The target, a Halothiobacillaceae peptidase M1 alanyl aminopeptidase C-terminal domain-containing protein (possibly one domain of it): MLTAFEARWRHDPLVMDKWFALQAQRSDENALARVMALMEHPTFSIKNPNRVRALIGSFARINPLRFHDSSGSGYQWLADRIIELDAMNPQIAARMASVFNTWKRFDGNRAALMRGALKKIHDRPDCSADLAEITGKALGH

The starting binder, a nanobody, numbered sequentially rather than by an antibody scheme: QVQLQESGGGLVQAGGSLRLSCAASGNIQNLLWIGWYRQAPGKEREFVAAIFGDGFLFYADSVKGRFTISRDNAKNTVYLQMNSLKPEDTAVYYCASSNGLYWGQGTQVTVSS

A model of the two together, with the target as the first chain:
């Protein structure tokens, strides 16, 4: 169990959104593992756009030290979440995918890994029109 | 279920050349890119070069102008042509694919001064 915090605050969505965002921003070496574990938290739902932005969005946009780990694990994890989101809410998926728009500004390793994540998302036959548009523009199509 | 096998490593004098090969086998239809990483003793693994199925290329700054990555789709093989080799290029070279999910066993490159 993550905390007694859930028992105290589980009924206040604004407090819970902020709590998830703060957990996603902690930049210690366990950051991705913590974010992955928090997706199993009882108050997290990938169908809740505010909770998706708080947890997944904050990690991708506000934790650059760990999201841009040289292994590419953050990029692959985010790509898989975007694919899941695309089946439910293509507009949110497309917004999350725009994190990859700046891939050309990175070193060769990270740029290759981010481009790989973009192609993984884009080249799917069931990619939504919204997501295909955003990822296609990022790839220079 | 993808296998990558490196070859072409060896001992070479500074200023010399080597060509590494990475043969891919197994269920390779979904490979997005194949690349090279290297690891010198006591150092972290570092990126060298990558090539995508559509021909898009990436190089580390330390090897640009000296190394060339290419692929032969008929043979499912990616090549790393290494020219103007320096002692700093001494490392085990690994072939890797699809965001690092598949790795070869490595091939030793030793550049003597």
């Amino acid at each position: 169990m993550l905390t007694a915090f859930e028992a105290r605050w589980r009924h206040d969505p604004l407090v819970m959104d902020k709590w998830f965002a703060l957990q996603a921003q902690r930049s210690d070496e366990n950051a991705l593992a913590r974010v992955m574990a928090l997706m199993e938290h009882p108050t997290f739902s990938i169908k809740n756009p505010n909770r998706v932005r708080a947890l997944i969005g904050s990690f991708a946009r506000i934790n650059p030290l760990r999201f841009h780990d040289s292994s590419g694990s953050g990029y692959q994890w985010l790509a898989d979440r975007i694919i899941e989101l695309d089946a439910m809410n293509p507009q949110i998926a497309a917004r999350m995918a725009s994190v990859f728009n700046t891939w050309k500004r990175f070193d060769g390793n990270r740029a290759a890994l981010m481009r790989g994540a973009l192609k993984k998302i884009h080249d799917r036959p069931d990619c939504s029109a919204d997501l295909a548009e955003i990822t296609g523009k990022a790839l220079g199509h | 279920q993808v296998q990558l096998q490196e070859s072409g490593g060896g001992l070479v004098q500074a200023g010399g050349s080597l060509r590494l090969s990475c043969a891919a086998s197994g269920n390779i239809q979904n490979l997005l890119w194949i690349g090279w990483y290297r690891q010198a003793p006591g150092k972290e693994r570092e990126f060298v070069a990558a090539i995508f199925g559509d021909g898009f290329l990436f190089y580390a700054d330390s090897v640009k102008g000296r190394f060339t990555i290419s692929r032969d789709n008929a043979k499912n093989t990616v090549y790393l042509q290494m020219n103007s080799l320096k002692p700093e290029d001494t490392a085990v070279y690994y072939c890797a694919s699809s965001n690092g999910l598949y790795w070869g066993q490595g091939t030793q490159v030793t550049v003597s001064s």

The site is mostly helical, comprising the target's Gln76, Trp103, Lys104 and much of the stretch from Gly108 to Lys120, plus Gly72 in a loop. It offers nonpolar surface at Trp103, Ala112 and Leu113, and positive charge at Arg115, Lys119 and Lys120. Structures and outcomes alike are computed, not measured, with each effect drawn from comparing modelled interfaces. Each mutant is built on the best design so far, the incumbent, and judged against it.

What happens with W33H and F52I? The binder's Trp33, in CDR1, rests on the target's Leu113, while Phe52, in CDR2, covers Ala112, Arg115, Gly116 and Lys119.

Prediction: The mutant ranks far lower and cannot be placed reliably. Shrinking both aromatic residues probably sacrifices too much nonpolar contact.

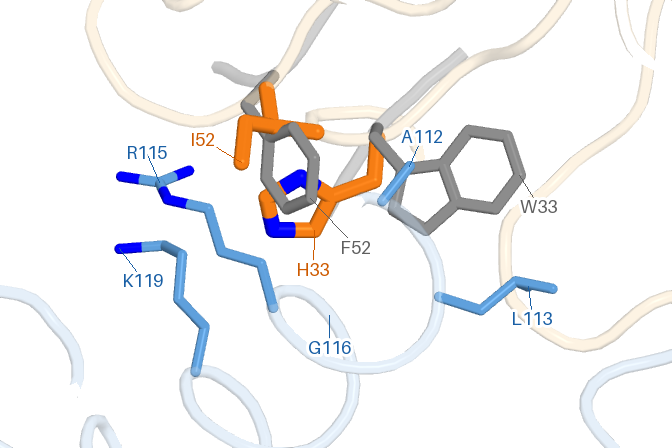
W33H and F52I near Leu113 and Arg115, with old side chains gray, new ones orange and target residues blue. Each close-up shows one of several predicted models, with close polar atoms joined by dashes; a bond that most other predictions lack is treated as absent in the text.

What about G53N and N99F? The binder's Gly53, in CDR2, has no consistent contact, and Asn99, in CDR3, meets the target's Gln76 and Leu113.

Prediction: The pair is predicted to improve binding and becomes the incumbent. Phe99 adds Gly116, Asn53 grazes Lys119, and the binder's Leu32 also reaches Lys119. A ring plausibly suits the flat surface a helical glycine leaves exposed, though either edit could be responsible.

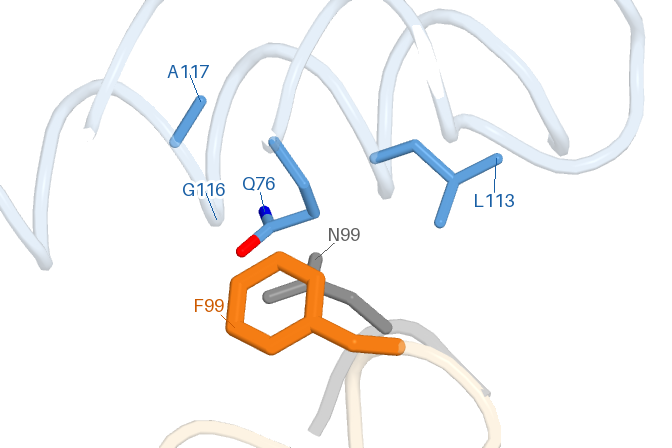
N99F with Gln76, Leu113, Gly116 and Ala117.

How do F56D and F99T fare? The binder's Phe56, in CDR2, lies against Trp103 and Arg115, and Phe99 against Gln76, Leu113 and Gly116.

Prediction: They are computed to be unfavorable. Asp56 forms a salt bridge with Arg115 but leaves Trp103, and Thr99 holds no lasting contact. One charge pair apparently cannot repay the loss of two rings.

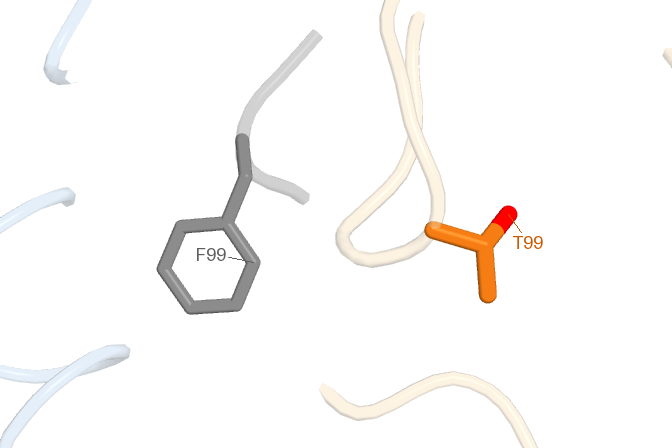
F99T, shown without target residues.

Suppose those same phenylalanines, beside the target's Trp103 and Leu113, take F56R and F99Y instead?

Prediction: This is predicted to diminish binding sharply, and the binder's position becomes uncertain. Arg56 may be repelled by the target's Arg115, and the hydroxyl of Tyr99 may fit poorly.

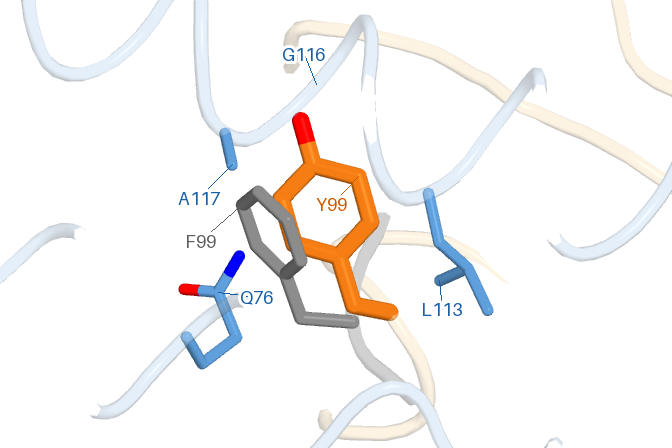
F99Y with Gln76, Leu113, Gly116 and Ala117.

What follows from F52M and F56T, which replace two binder rings that both contact the target's Arg115?

Prediction: The mutant ranks much lower, with no dependable binding geometry. Neither flexible methionine nor small threonine is likely to reproduce a flat face against arginine.

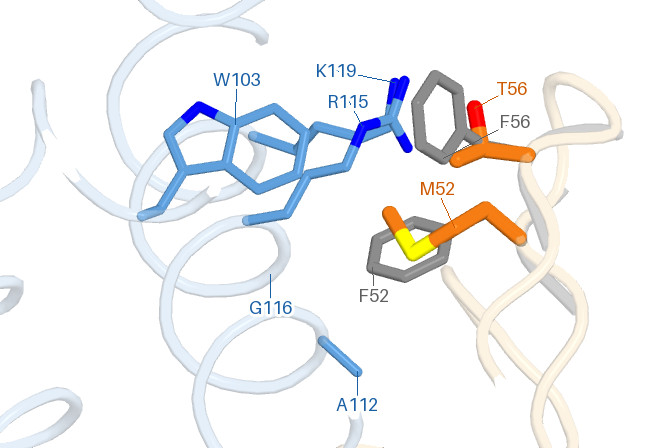
F52M and F56T near Trp103, Arg115 and Lys119.

And F52L with F58I? The binder's Phe58, in CDR2, touches Trp103 and Ala111, and shares Ala112 and Arg115 with Phe52.

Prediction: The edits are predicted to be strongly deleterious, leaving the complex ill defined. Both remain hydrophobic, which suggests that shape matters too.

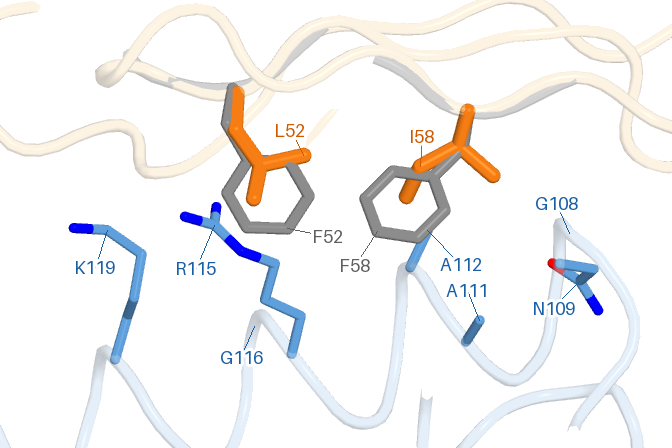
F52L and F58I near Ala111, Ala112 and Arg115.

What do two added hydroxyls do, in F52Y and F99Y? Both original rings border the target's Gly116.

Prediction: A large drop in binding is predicted, and no trustworthy complex emerges. Close against a helix, a hydroxyl may lack room or a hydrogen-bond partner.

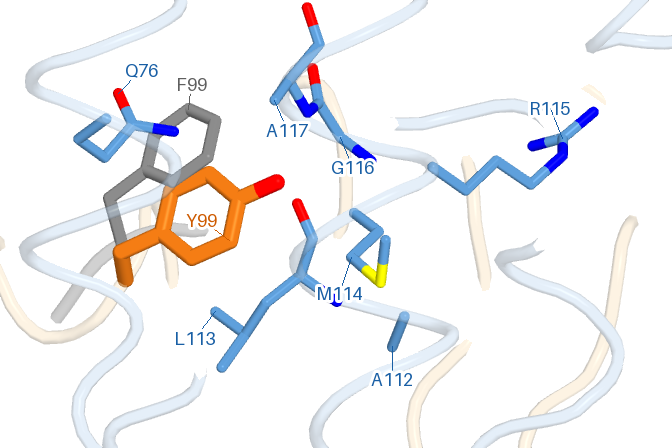
F99Y near Gln76, Leu113 and Gly116.

What if a ring moves, through A50F and F52Q? The binder's Ala50, in CDR2, only brushes Ala112, whereas Phe52 spans Ala112 to Lys119.

Prediction: The mutant ranks far lower and finds no settled placement. Phe50 may crowd the interface, while polar Gln52 probably covers the helix poorly.

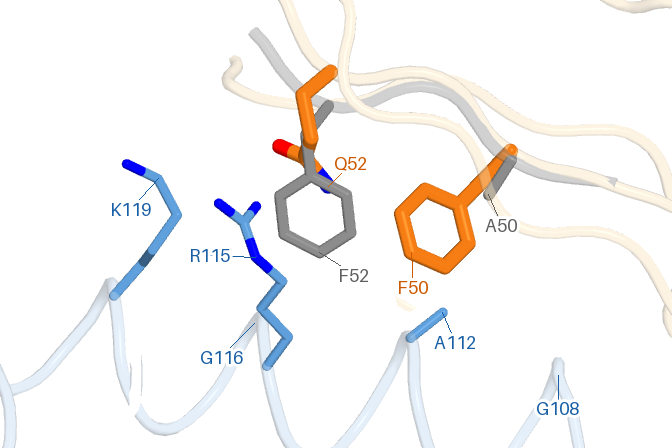
A50F and F52Q near Ala112 and Arg115.

How does the site respond to L32R and N53D? The binder's Leu32, in CDR1, leans on Lys119 and Lys120, and Asn53 just reaches Lys119.

Prediction: The pair is computed to be highly unfavorable, with no reliable arrangement. Aspartate might complement a lysine, but Arg32 would bring positive charge to two of them.

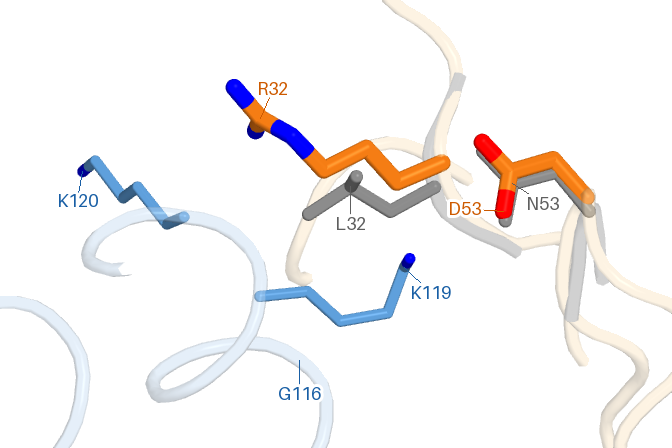
L32R and N53D with Gly116, Lys119 and Lys120.

What comes of L32I and F56Y, where Leu32 meets those same target lysines and Phe56 meets Trp103 and Arg115?

Prediction: This mutant ranks higher and takes over as incumbent. Both new residues keep their predecessors' partners, and the binder's Asn53 now hydrogen-bonds to Lys119. A subtle repositioning may explain the gain, which cannot be assigned to one edit.

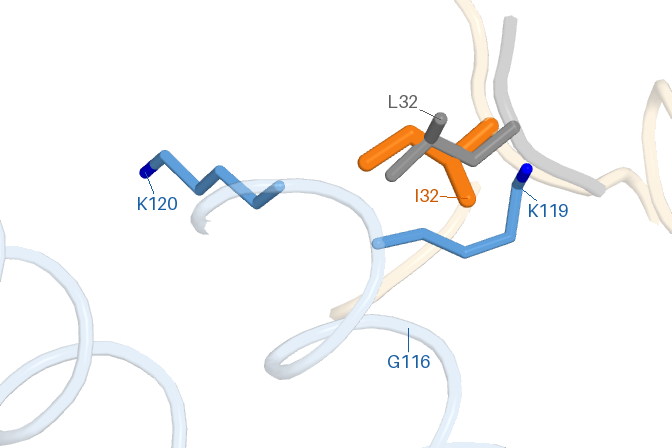
L32I with Gly116, Lys119 and Lys120.

Now what of D54E and Y56F? The binder's Asp54, in CDR2, forms salt bridges with Arg115 and Lys119, and Tyr56 contacts Trp103 and Arg115.

Prediction: Together they are predicted to impair binding severely, and the docking becomes unreliable. Earlier incumbents tolerated Phe56, so suspicion falls on the extra length of Glu54.

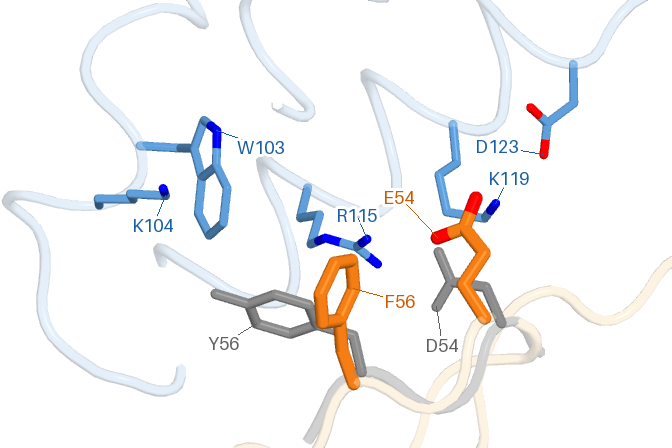
D54E and Y56F near Trp103, Arg115 and Lys119.

Where do I32E and F52P lead? The binder's Ile32 lies along Lys119 and Lys120, and Phe52 still covers Ala112, Arg115, Gly116 and Lys119.

Prediction: The mutant ranks far lower. Glu32 merely skims Gly116 and Lys119, Pro52 keeps only a faint contact with Arg115, and Asn53 loses its hydrogen bond. Proline may distort CDR2, and glutamate gains no salt bridge to compensate.

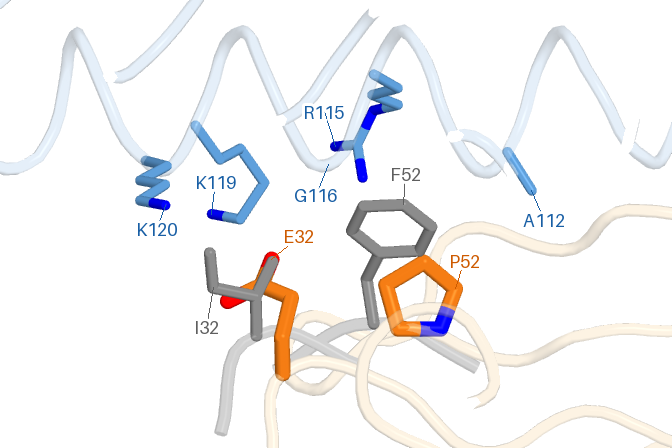
I32E and F52P near Arg115, Lys119 and Lys120.

What is the effect of F52Q and F58V, replacing two binder rings that share the target's Ala112 and Arg115?

Prediction: It is predicted to be heavily deleterious, with the binder's location left unclear. Glutamine and valine probably leave too much of this helix uncovered.

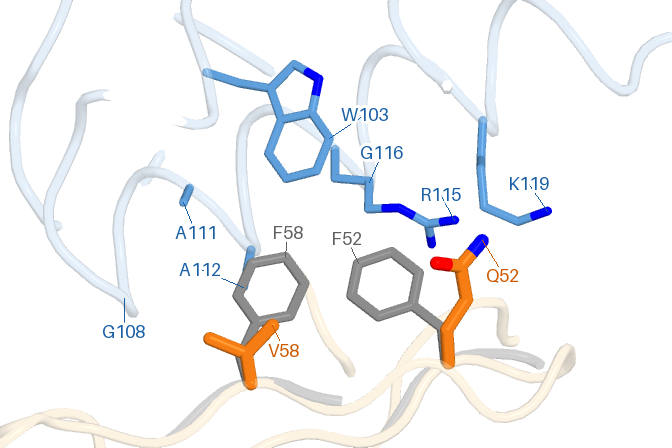
F52Q and F58V near Trp103, Ala112 and Arg115.

How about W33F and F58L? The binder's Trp33 contacts Leu113, and Phe58 contacts Trp103, Ala111, Ala112 and Arg115.

Prediction: The combination is predicted to boost binding and is the new incumbent. Phe33 touches Ala112 and Gly116 as well as Leu113, while Leu58 gives up only Arg115. Ile32 gains Gly116 and the framework's Phe47 gains Ala112, although Phe52 leaves Gly116 and the binder's Tyr37 loses its hydrogen bond to Asn109. Smaller side chains may let the helix seat more snugly.

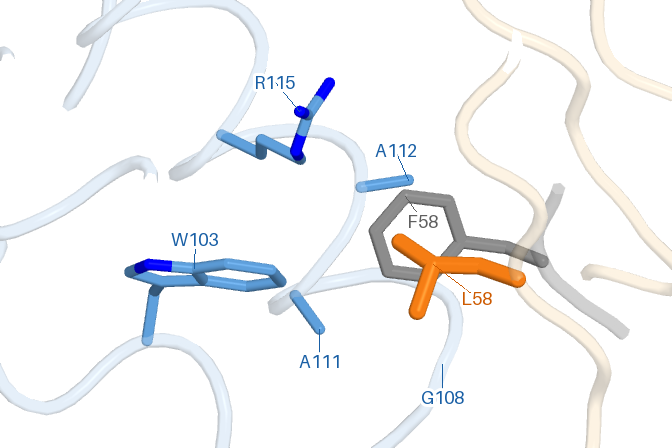
F58L with Trp103, Ala111, Ala112 and Arg115.

What happens with F33I and F99L? Both binder rings touch Leu113 and Gly116, with Phe33 also on Ala112, and Phe99 on Gln76 and now Ala117.

Prediction: The mutant ranks much lower. Ile33 retains only Ala112, Leu99 loses Ala117, and Phe52 loses Lys119, though Tyr37 regains its bond to Asn109. These aliphatic side chains seem to cover the helix less well than phenyl rings.

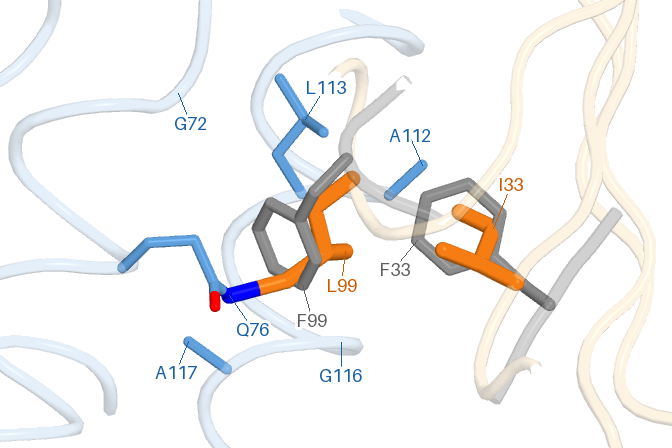
F33I and F99L near Ala112, Leu113 and Gly116.

And I32L with F99R? The binder's Ile32 meets Gly116, Lys119 and Lys120, while Phe99 covers the patch around Leu113.

Prediction: They are computed to be very unfavorable. Leu32 loses Lys120 and Arg99 finds no stable partner, although the Tyr37 bond returns. Since earlier incumbents carried Leu32, a charge facing the nonpolar patch is the likelier cause.

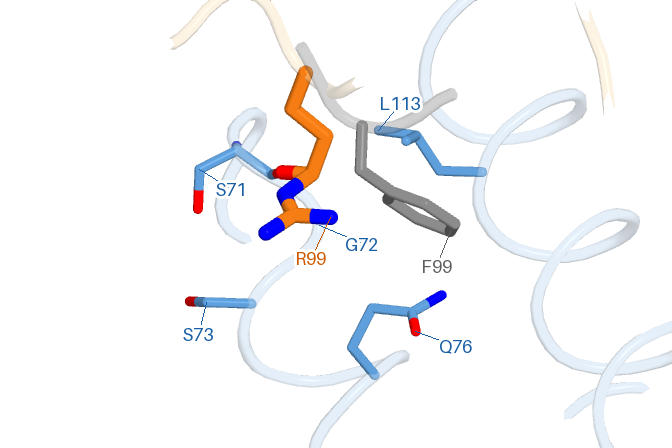
F99R near Gly72, Gln76 and Leu113.

What if those two binder residues, which flank the target's Gly116, undergo I32D and F99Q?

Prediction: Binding is predicted to diminish greatly, and no convincing complex forms. Polar groups likely make poor substitutes for nonpolar contact with the helix and the lysines' carbon chains.

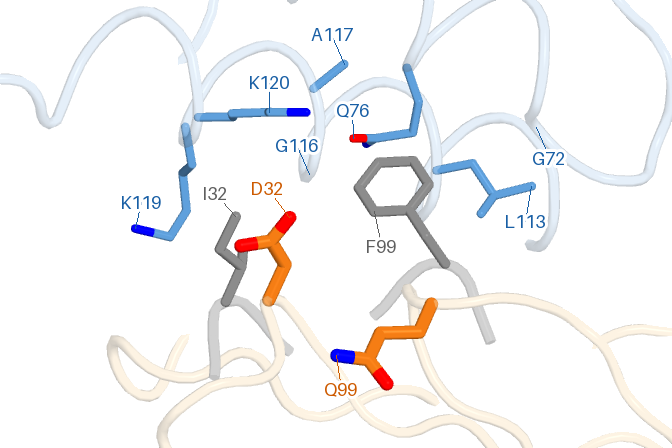
I32D and F99Q near Leu113, Gly116 and Lys120.

What do I32Q and D54E bring? The binder's Ile32 sits against Gly116, Lys119 and Lys120, and Asp54 pairs with Arg115 and Lys119.

Prediction: This mutant ranks far lower. Glu54 keeps both salt bridges and the Tyr37 bond reappears, but Gln32 only grazes its three partners and Phe33 loses Gly116. Looser CDR1 contact is a plausible cause, though a cost from Glu54 cannot be excluded.

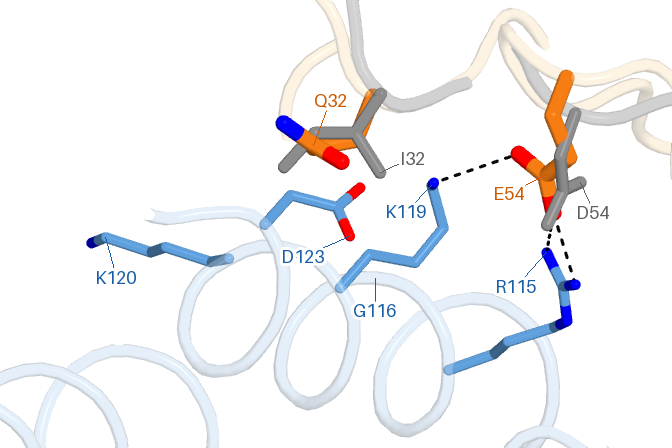
I32Q and D54E near Arg115, Lys119 and Lys120.

The best design carries L32I, W33F, G53N, F56Y, F58L and N99F. It ranks far higher than the start, and its interface is predicted with confidence.

Its sequence: QVQLQESGGGLVQAGGSLRLSCAASGNIQNLIFIGWYRQAPGKEREFVAAIFNDGYLLYADSVKGRFTISRDNAKNTVYLQMNSLKPEDTAVYYCASSFGLYWGQGTQVTVSS

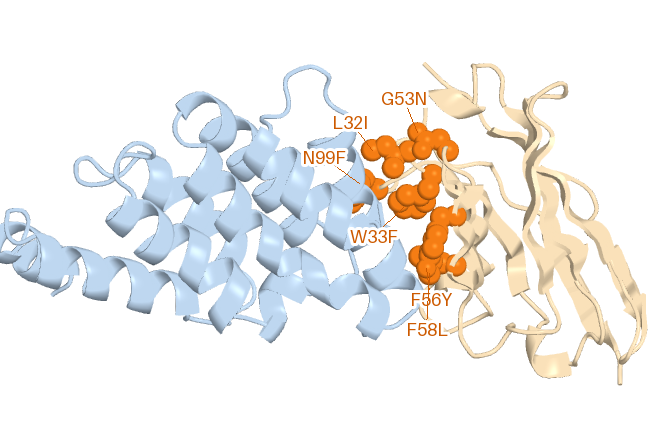
The final complex, with the target pale blue, the binder pale orange and changed side chains as orange spheres.

What does this target want from a binder? The predictions favor close nonpolar cover of its helix: Phe33 and Phe99 around the target's Leu113 and Gly116, Phe52 across Ala112, Arg115 and Lys119, and framework Phe47 on Gly108, Asn109 and Ala112. They favor an aromatic at 56 against Trp103 and Arg115, leucine at 58 beside Trp103, and a branched hydrophobic residue such as isoleucine at 32 along the lysines. Polar contacts come from the binder's Asp54, bridging Arg115 and Lys119, and Asn53, hydrogen-bonding to Lys119.

The predictions argue against replacing Phe52 or Phe99, even with tyrosine, against charged or polar residues at 32, and against lengthening Asp54. Arginine fares badly wherever it is tried, and restoring the Tyr37 hydrogen bond rescues no mutant. Because every mutant carries two edits, these preferences for individual positions remain inferences.